Student: The target is the head-tail adaptor protein from Lactobacillaceae: MKLARRGQRTVYLRRRILRTDDEGNSIHSWGSAVPLQVTMQPAGGSVNAAIYGNDLTYMKSLMYQGKQIIEGINENDGICVMVSKDADDPDYKIISISTYSDHLNVLIKKVDTHAGN

The starting binder is: SLVKKARKAFEKALKELKKYIKTKKKKDHKKLYKAVVELDKVSFKLLNSPNGKKYLALINMLDDVLSDAVNGEEGPEEDAKELEEDIEEVFKNQ

Computed backbone of the complex, before any changes:
């Protein structure tokens, strides 16, 4: 099985950018796609279950060893998982980032792509 | 019966993936997305089973093919055939 040998896949980071439109309204947009190599799985574990409860079924856990995500900086940024890297809106949002000695654990949660705001 | 639900969910997602690869229509992407959401829910329940790592590998392969298809990359058609073979192999004796 080819994928068992790799262990990783590509997702795309979209940084959240706050802007003010020409009419003075606060809006946000999404930055250009940044490819990330991650190990991805449904979120789990007793600590996450205690914190997130039923939301856990809509969450994924990413293991990431690069430098494009930093704890304290990239929370609320978007991740394109099942939509185009250039989609108007990413389909996931970073909820939490935990730094470990040799990787980051990044929790992402599915967002409603039909939400107006 | 959970393994049976997982097999059906994989087969549904594969069917929708093949259709989207061929048509590239927005309506087919929506159906595929919905099928993958259901597959994720069933697979969550199987993470700790003896075959949990195999199911995860299939999900990651499916997601990878889907990502390449929505981004206009080469290879989704061939990779979907390989995914089909892998799904059949994982569920063959279950």
């Amino acid at each position: 099985m080819k994928l068992a040998r790799r262990g990783q896949r590509t997702v795309y980071l979209r940084r959240r950018i706050l802007r003010t439109d020409d009419e003075g309204n606060s809006i946000h947009s999404w930055g250009s796609a940044v490819p990330l190599q991650v190990t991805m799985q449904p979120a789990g574990g007793s600590v996450n279950a205690a914190i997130y409860g039923n939301d856990l079924t809509y969450m994924k856990s990413l293991m990431y060893q690069g430098k494009q995500i930093i704890e304290g900086i990239n929370e609320n940024d978007g991740i394109c998982v099942m939509v185009s890297k250039d989609a108007d809106d990413p389909d996931y949002k970073i909820i939490s980032i935990s730094t470990y000695s040799d990787h980051l654990n990044v929790l992402i949660k599915k967002v409603d792509t039909h939400a107006g705001n | 019966s959970l393994v049976k639900k997982a097999r059906k969910a994989f087969e549904k997602a594969l069917k929708e993936l093949k259709k989207y690869i061929k048509t590239k229509k927005k309506k087919d992407h929506k159906k595929l997305y919905k099928a993958v959401v259901e597959l994720d829910k069933v697979s969550f329940k199987l993470l700790n089973s003896p075959n949990g790592k195999k199911y995860l590998a299939l999900i990651n392969m499916l997601d990878d093919v889907l990502s390449d298809a929505v981004n206009g990359e080469e290879g989704p058609e061939e990779d979907a055939k390989e995914l089909e073979e892998d799904i059949e192999e994982v569920f063959k004796n279950q």

Tutor: All structures and effects on binding here are computed predictions, not measurements.

Student: What happens when the first trial swaps binder histidine 29 to methionine?

Tutor: It is predicted to impair binding severely. His29, on helix 2, hydrogen-bonds to the backbone of target Met82. Methionine's side chain cannot donate that bond, which may be why the variant has no reliable placement.

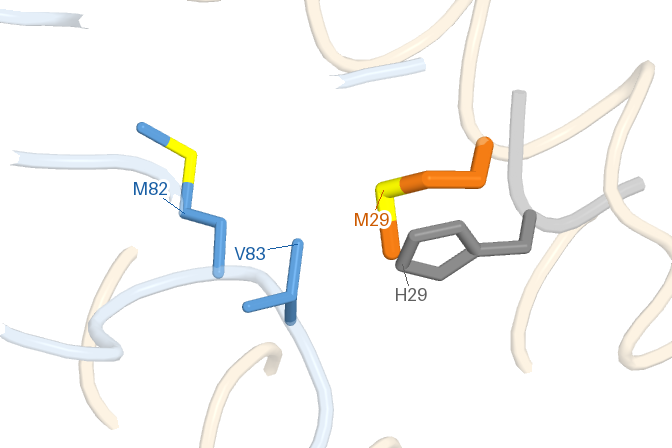
Histidine 29 (gray) to methionine (orange), with target Met82 and Val83 in blue. Throughout, dashed lines are the polar contacts of just the one model drawn; a bond that most other predictions lack is treated as absent in the text.

Student: And methionine 61 to glutamate, on helix 3?

Tutor: That is predicted to be tolerated. Met61 has no consistent partner, and glutamate rests against target Met1 without apparent benefit. The starting binder remains the best design so far.

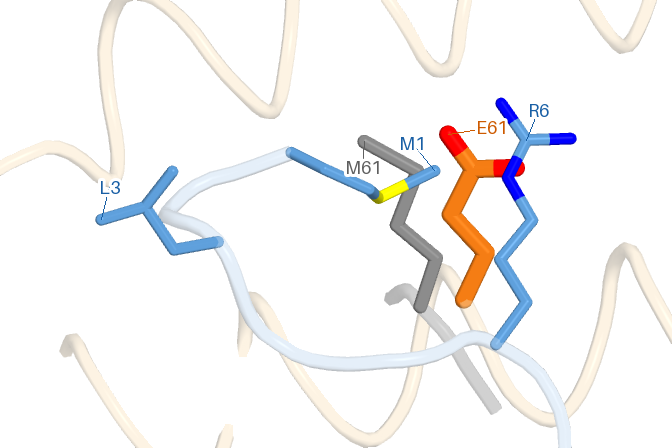
Methionine 61 to glutamate, with target Met1, Leu3 and Arg6.

Student: What about valine 36 to glutamate, on helix 2?

Tutor: It comes out behind in the prediction. Val36 sits against target Met82, whereas the variant's position is uncertain. A charge probably suits that greasy side chain poorly.

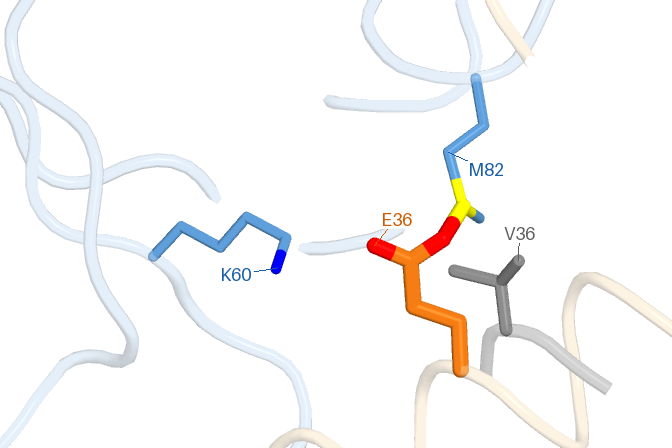
Valine 36 to glutamate, with target Lys60 and Met82.

Student: Serine 43 to glutamine, together with methionine 61 to glutamate?

Tutor: The pair is predicted to be damaging. Neither original residue has a regular contact, and no dependable complex emerges to explain the loss. Glu61 alone is tolerated, so suspicion falls on Gln43, in helix 2, or the combination.

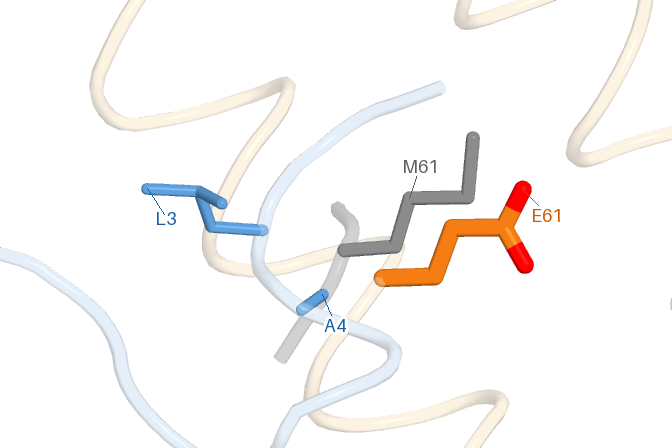
Methionine 61 to glutamate, with target Leu3 and Ala4.

Student: Lysine 41 to phenylalanine, with methionine 61 to glycine?

Tutor: The prediction comes out about level. On helix 2, position 41 trades target Tyr58 for Thr57. Gly61 grazes target Leu3, and binder Glu82 meets target Met1. Neither swap is kept.

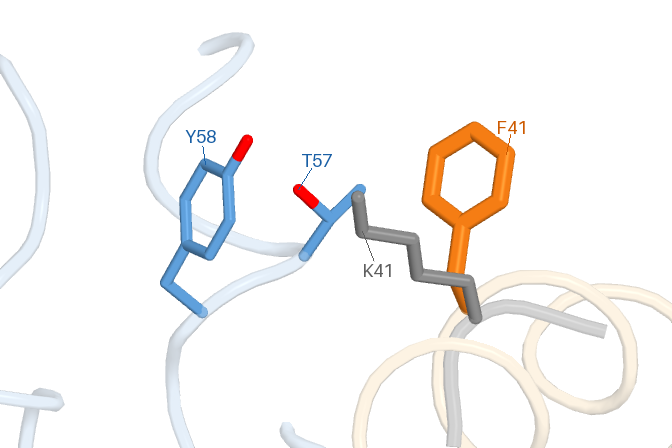
Lysine 41 to phenylalanine, with target Thr57 and Tyr58.

Student: How does aspartate 79 to tyrosine fare, on helix 4?

Tutor: It is predicted to impair binding. Asp79 has no lasting contact and the variant cannot be placed with confidence, so the contacts offer no explanation.

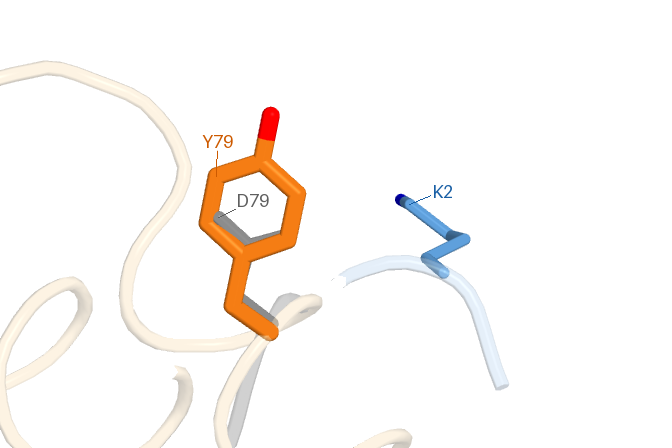
Aspartate 79 to tyrosine, overlaid on the earlier design's pose, with target Lys2.

Student: Aspartate 64 to glutamine, on helix 3?

Tutor: This is predicted to improve binding. Asp64 lies against target Arg9, while glutamine hydrogen-bonds to the backbone of target Thr10. Its longer reach and ability to donate a hydrogen bond plausibly suit that strand. Gln64 joins the best design so far.

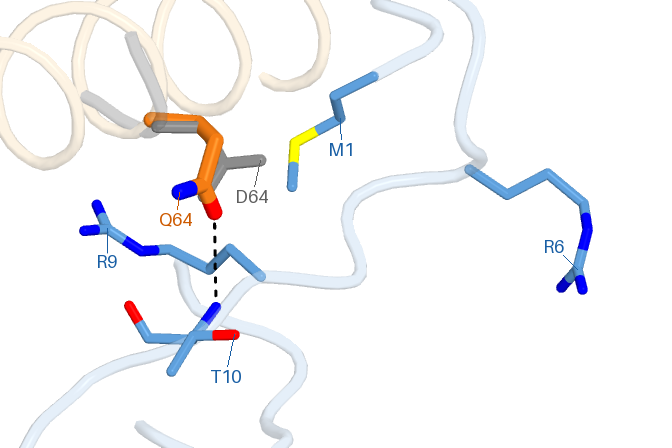
Aspartate 64 to glutamine, with target Arg9 and Thr10.

Student: Tyrosine 33 to leucine, on helix 2?

Tutor: It falls far behind in the prediction. Tyr33 touches target Met82, Asp91 and Lys110, and hydrogen-bonds to Asp91. Leucine retains only Met82, and binder Val37 and Lys41 lose contacts too, despite gains at His29 and Asp63. The ring and hydroxyl appear to anchor this patch.

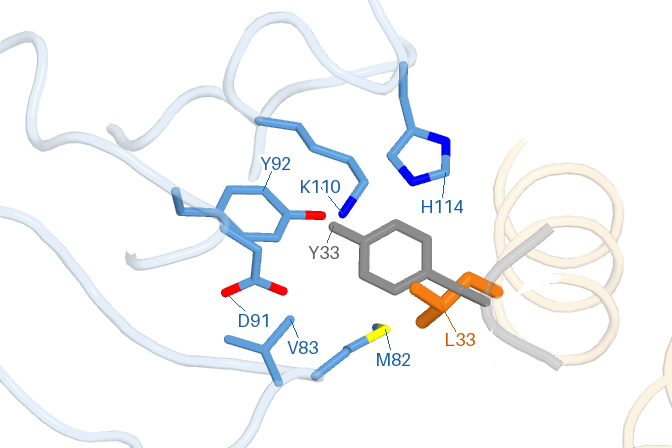
Tyrosine 33 to leucine, with target Met82, Asp91 and Lys110.

Student: Methionine 61 to glutamate, now with valine 70 to isoleucine?

Tutor: Together they are predicted to be damaging. Position 61 exchanges its current contact with target Leu3 for a salt bridge to Arg6. On the same helix, Ile70 adds target Met82 to valine's partners, Val83 and Ser84. Other contacts form too, but binder Lys41 loses its hydrogen bond to target Tyr58, and binder Leu47 leaves target Pro42. Those losses may outweigh the gains.

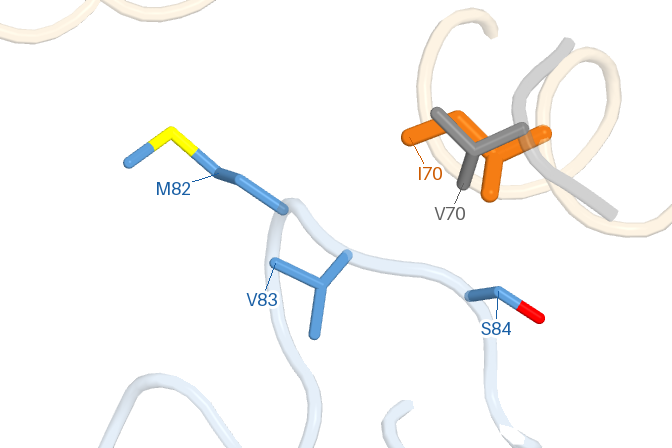
Valine 70 to isoleucine, with target Met82, Val83 and Ser84.

Student: Isoleucine 59 to alanine, with glutamate 82 to isoleucine?

Tutor: This trial comes out ahead in the prediction, and both swaps carry forward. On helix 4, Glu82 only brushes target Leu3, whereas isoleucine settles against Lys2 and Leu3, plausibly a better nonpolar match. Binder Tyr33 also gains target His114, and binder Asp86 gains target Met1. Position 59, on helix 3, has no regular contact either way, but neither swap can take sole credit.

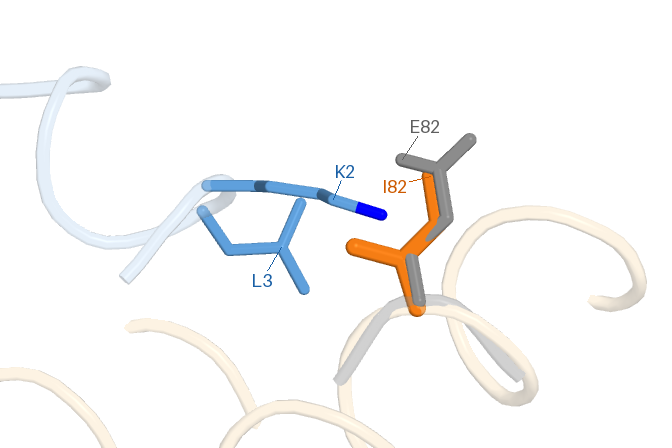
Glutamate 82 to isoleucine, with target Lys2 and Leu3.

Student: Lysine 30 to glutamine, on helix 2?

Tutor: Predicted binding hardly changes. Binder positions 30 and 33 both lose touch with target His114, suggesting that it contributes little. Lys30 stays.

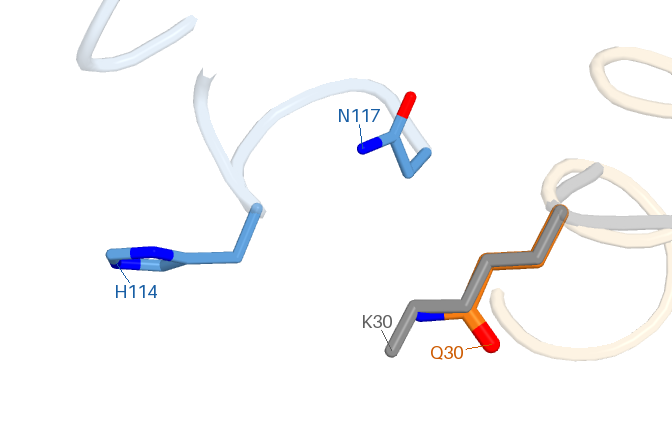
Lysine 30 to glutamine, with target His114 and Asn117.

Student: Phenylalanine 44 to tyrosine, with leucine 66 to isoleucine?

Tutor: These are predicted to be tolerated, though neither is kept. Either ring on helix 2 lies against target Leu56 and Thr57, and either branched chain on helix 3 meets target Met82. Similar chemistry seems to do the same job.

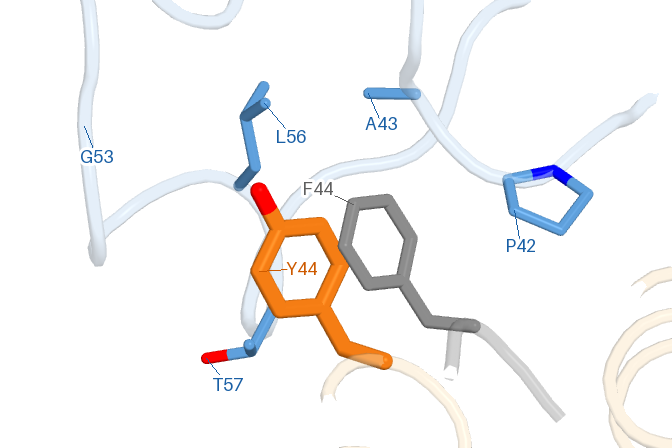
Phenylalanine 44 to tyrosine, with target Pro42, Leu56 and Thr57.

Student: On helix 4, leucine 83 to phenylalanine and aspartate 86 to leucine?

Tutor: They are predicted to be highly damaging. Leu83 has no consistent partner, but Asp86 touches target Met1 and hydrogen-bonds to the backbone of Lys2 and Leu3. The variant finds no convincing placement, perhaps because leucine cannot make those bonds, though Phe83 could contribute.

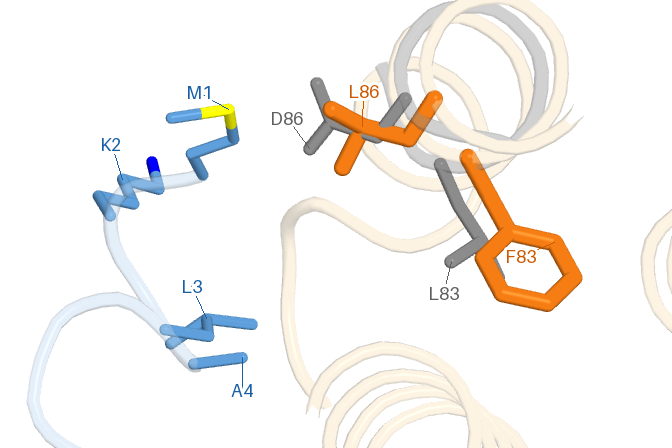
Aspartate 86 to leucine and leucine 83 to phenylalanine, with target Met1 through Ala4.

Student: What if aspartate 86 to leucine accompanies glutamate 73 to arginine?

Tutor: That also lands far behind in the prediction. Leu86 has no stable contact, and binder Ile82 loses target Lys2. Loop position 73, previously unengaged, merely skims target Thr10 and Tyr12. Both trials implicate the loss of Asp86, although neither isolates it.

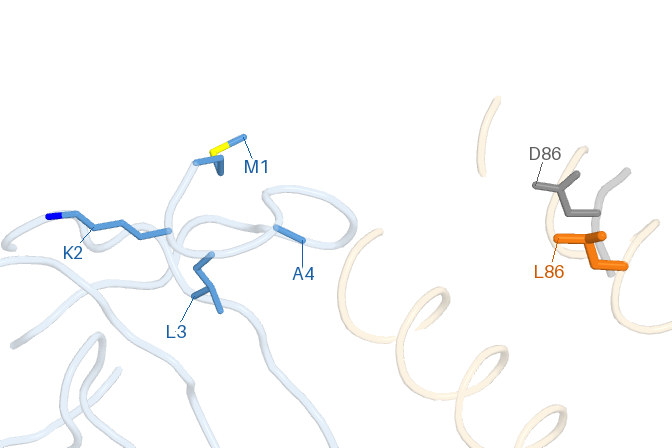
Aspartate 86 to leucine, with target Met1 through Ala4.

Student: And glutamate 73 to leucine alone?

Tutor: It is predicted to be roughly neutral. Unlike glutamate, leucine just reaches target Tyr12, and some contacts shift elsewhere. This loop position seems peripheral, and Glu73 stays.

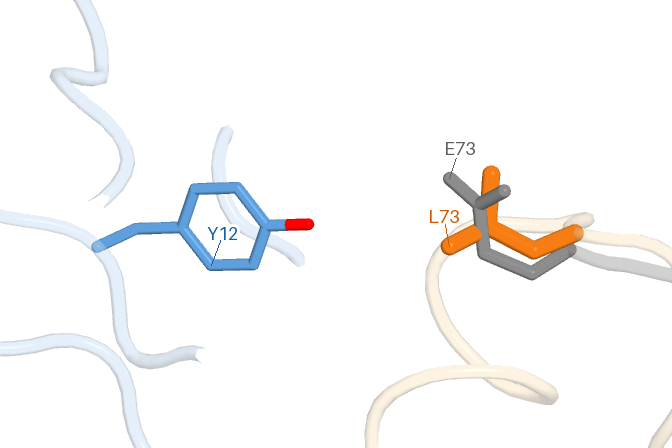
Glutamate 73 to leucine, with target Tyr12.

Student: Valine 70 to phenylalanine?

Tutor: Binding is predicted to be greatly impaired. Valine fits against target Val83 and Ser84, while the variant has no trustworthy arrangement. Taken with the trial containing Ile70, this suggests little spare room beside that target loop.

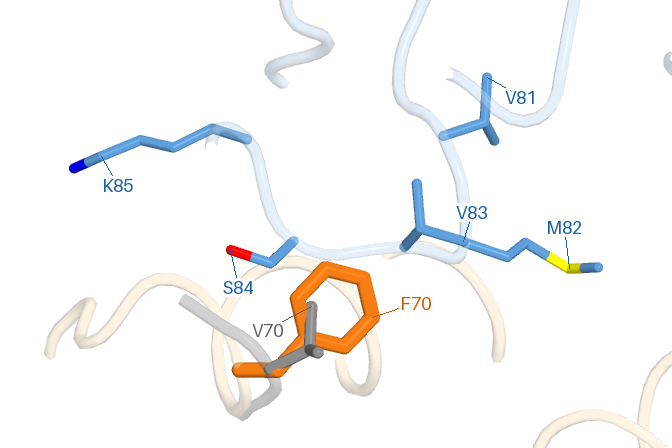
Valine 70 to phenylalanine, with target Val81 through Lys85.

Student: Aspartate 63 to glutamate, on helix 3?

Tutor: The swap is predicted to be advantageous. Aspartate scarcely reaches target Arg9, Lys60 and Met82. Glutamate forms salt bridges with the first two and leans on the third, so one extra carbon apparently brings the charge within range. Glu63 enters the best design so far.

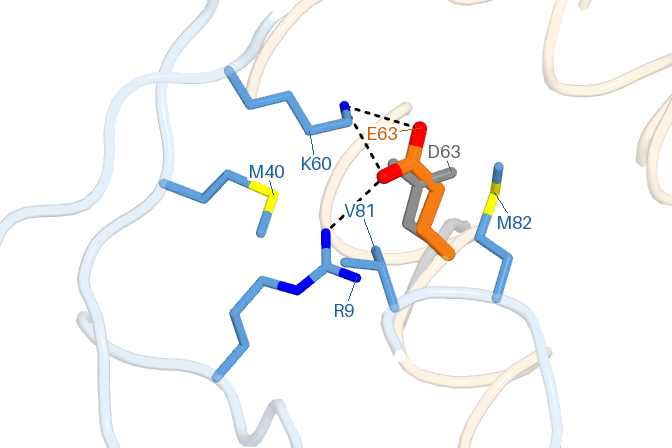
Aspartate 63 to glutamate, with target Arg9, Lys60 and Met82.

Student: Binder leucine 47 to valine, with leucine 56 to asparagine?

Tutor: The pair is predicted to improve binding, and both are kept. Loop residue Leu47 has no steady partner at this stage, whereas valine meets target Pro42. On helix 3, position 56 leaves target Pro42 to touch Gln41 and hydrogen-bond to the backbone of Met40. Valine may take over the nonpolar contact while the amide satisfies the backbone, but their contributions cannot be separated.

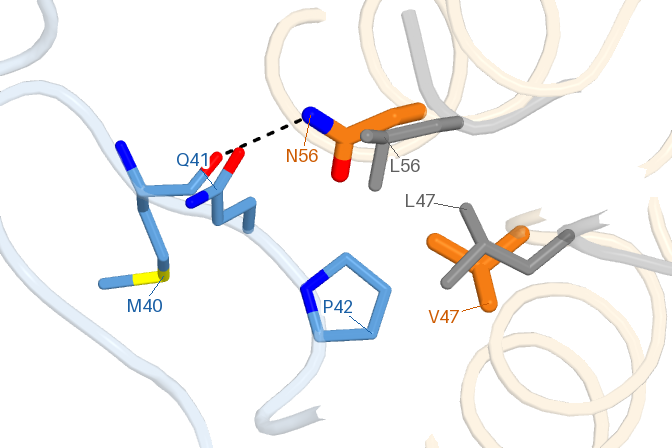
Leucine 56 to asparagine and leucine 47 to valine, with target Met40, Gln41 and Pro42.

Student: Leucine 66 to tryptophan?

Tutor: The prediction puts it far behind. Tryptophan still touches target Met82, but binder Tyr33 loses target Asp91, hydrogen bond included, and binder Val47 loses target Pro42. Since the pair containing Ile66 is tolerated, bulk is the likely problem.

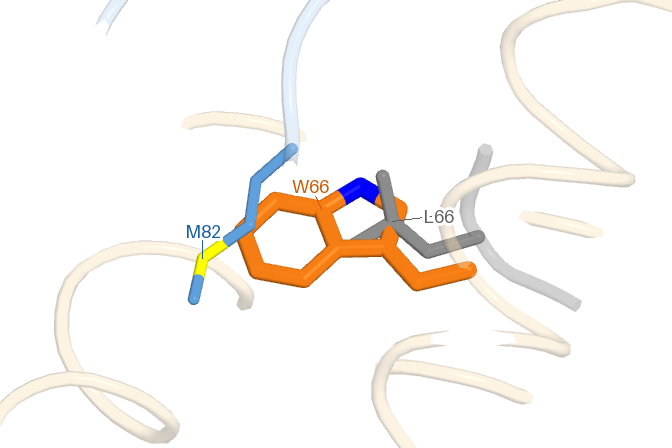
Leucine 66 to tryptophan, with target Met82.

Student: Which design is best overall?

Tutor: The one carrying Val47, Asn56, Ala59, Glu63, Gln64 and Ile82. It comes out far ahead of the start in the prediction, with a confidently modelled interface: SLVKKARKAFEKALKELKKYIKTKKKKDHKKLYKAVVELDKVSFKLVNSPNGKKYNALANMLEQVLSDAVNGEEGPEEDAKILEEDIEEVFKNQ

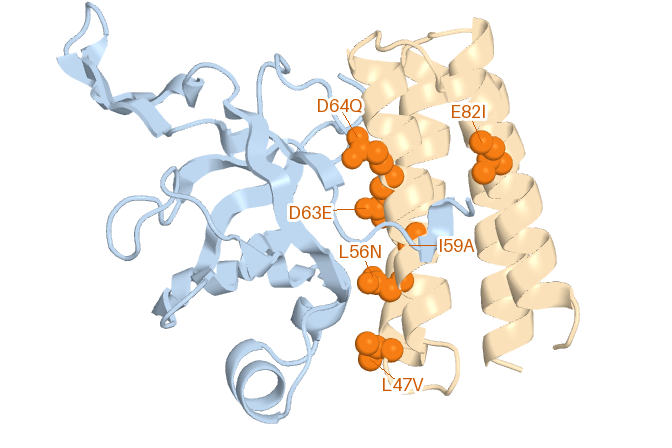
The final complex, with the target pale blue, the binder pale orange and side chains that differ from the start as orange spheres.

Student: So what does this target want from a binder?

Tutor: The predictions favor modest nonpolar side chains at binder positions 36, 66 and 70, around the target's Met82 loop. Alongside them, binder His29 bonds to that loop's backbone and binder Tyr33 reaches target Asp91. Further packing comes from an aromatic ring at binder position 44 and valine at 47 near target Pro42, and from binder Ile82 against target Leu3.

They also favor polar groups that reach their partners: binder Glu63 between target Arg9 and Lys60, amides at binder positions 56 and 64 for the target's strand backbones, and binder Asp86, which ends up salt-bridged to target Lys2. The evidence for binder positions 44, 47, 56, 82 and 86 comes from paired swaps.

On the binder, the predictions argue against glutamate at 36, large rings at 66 or 70, and nonpolar replacements for His29, Tyr33 or, probably, Asp86.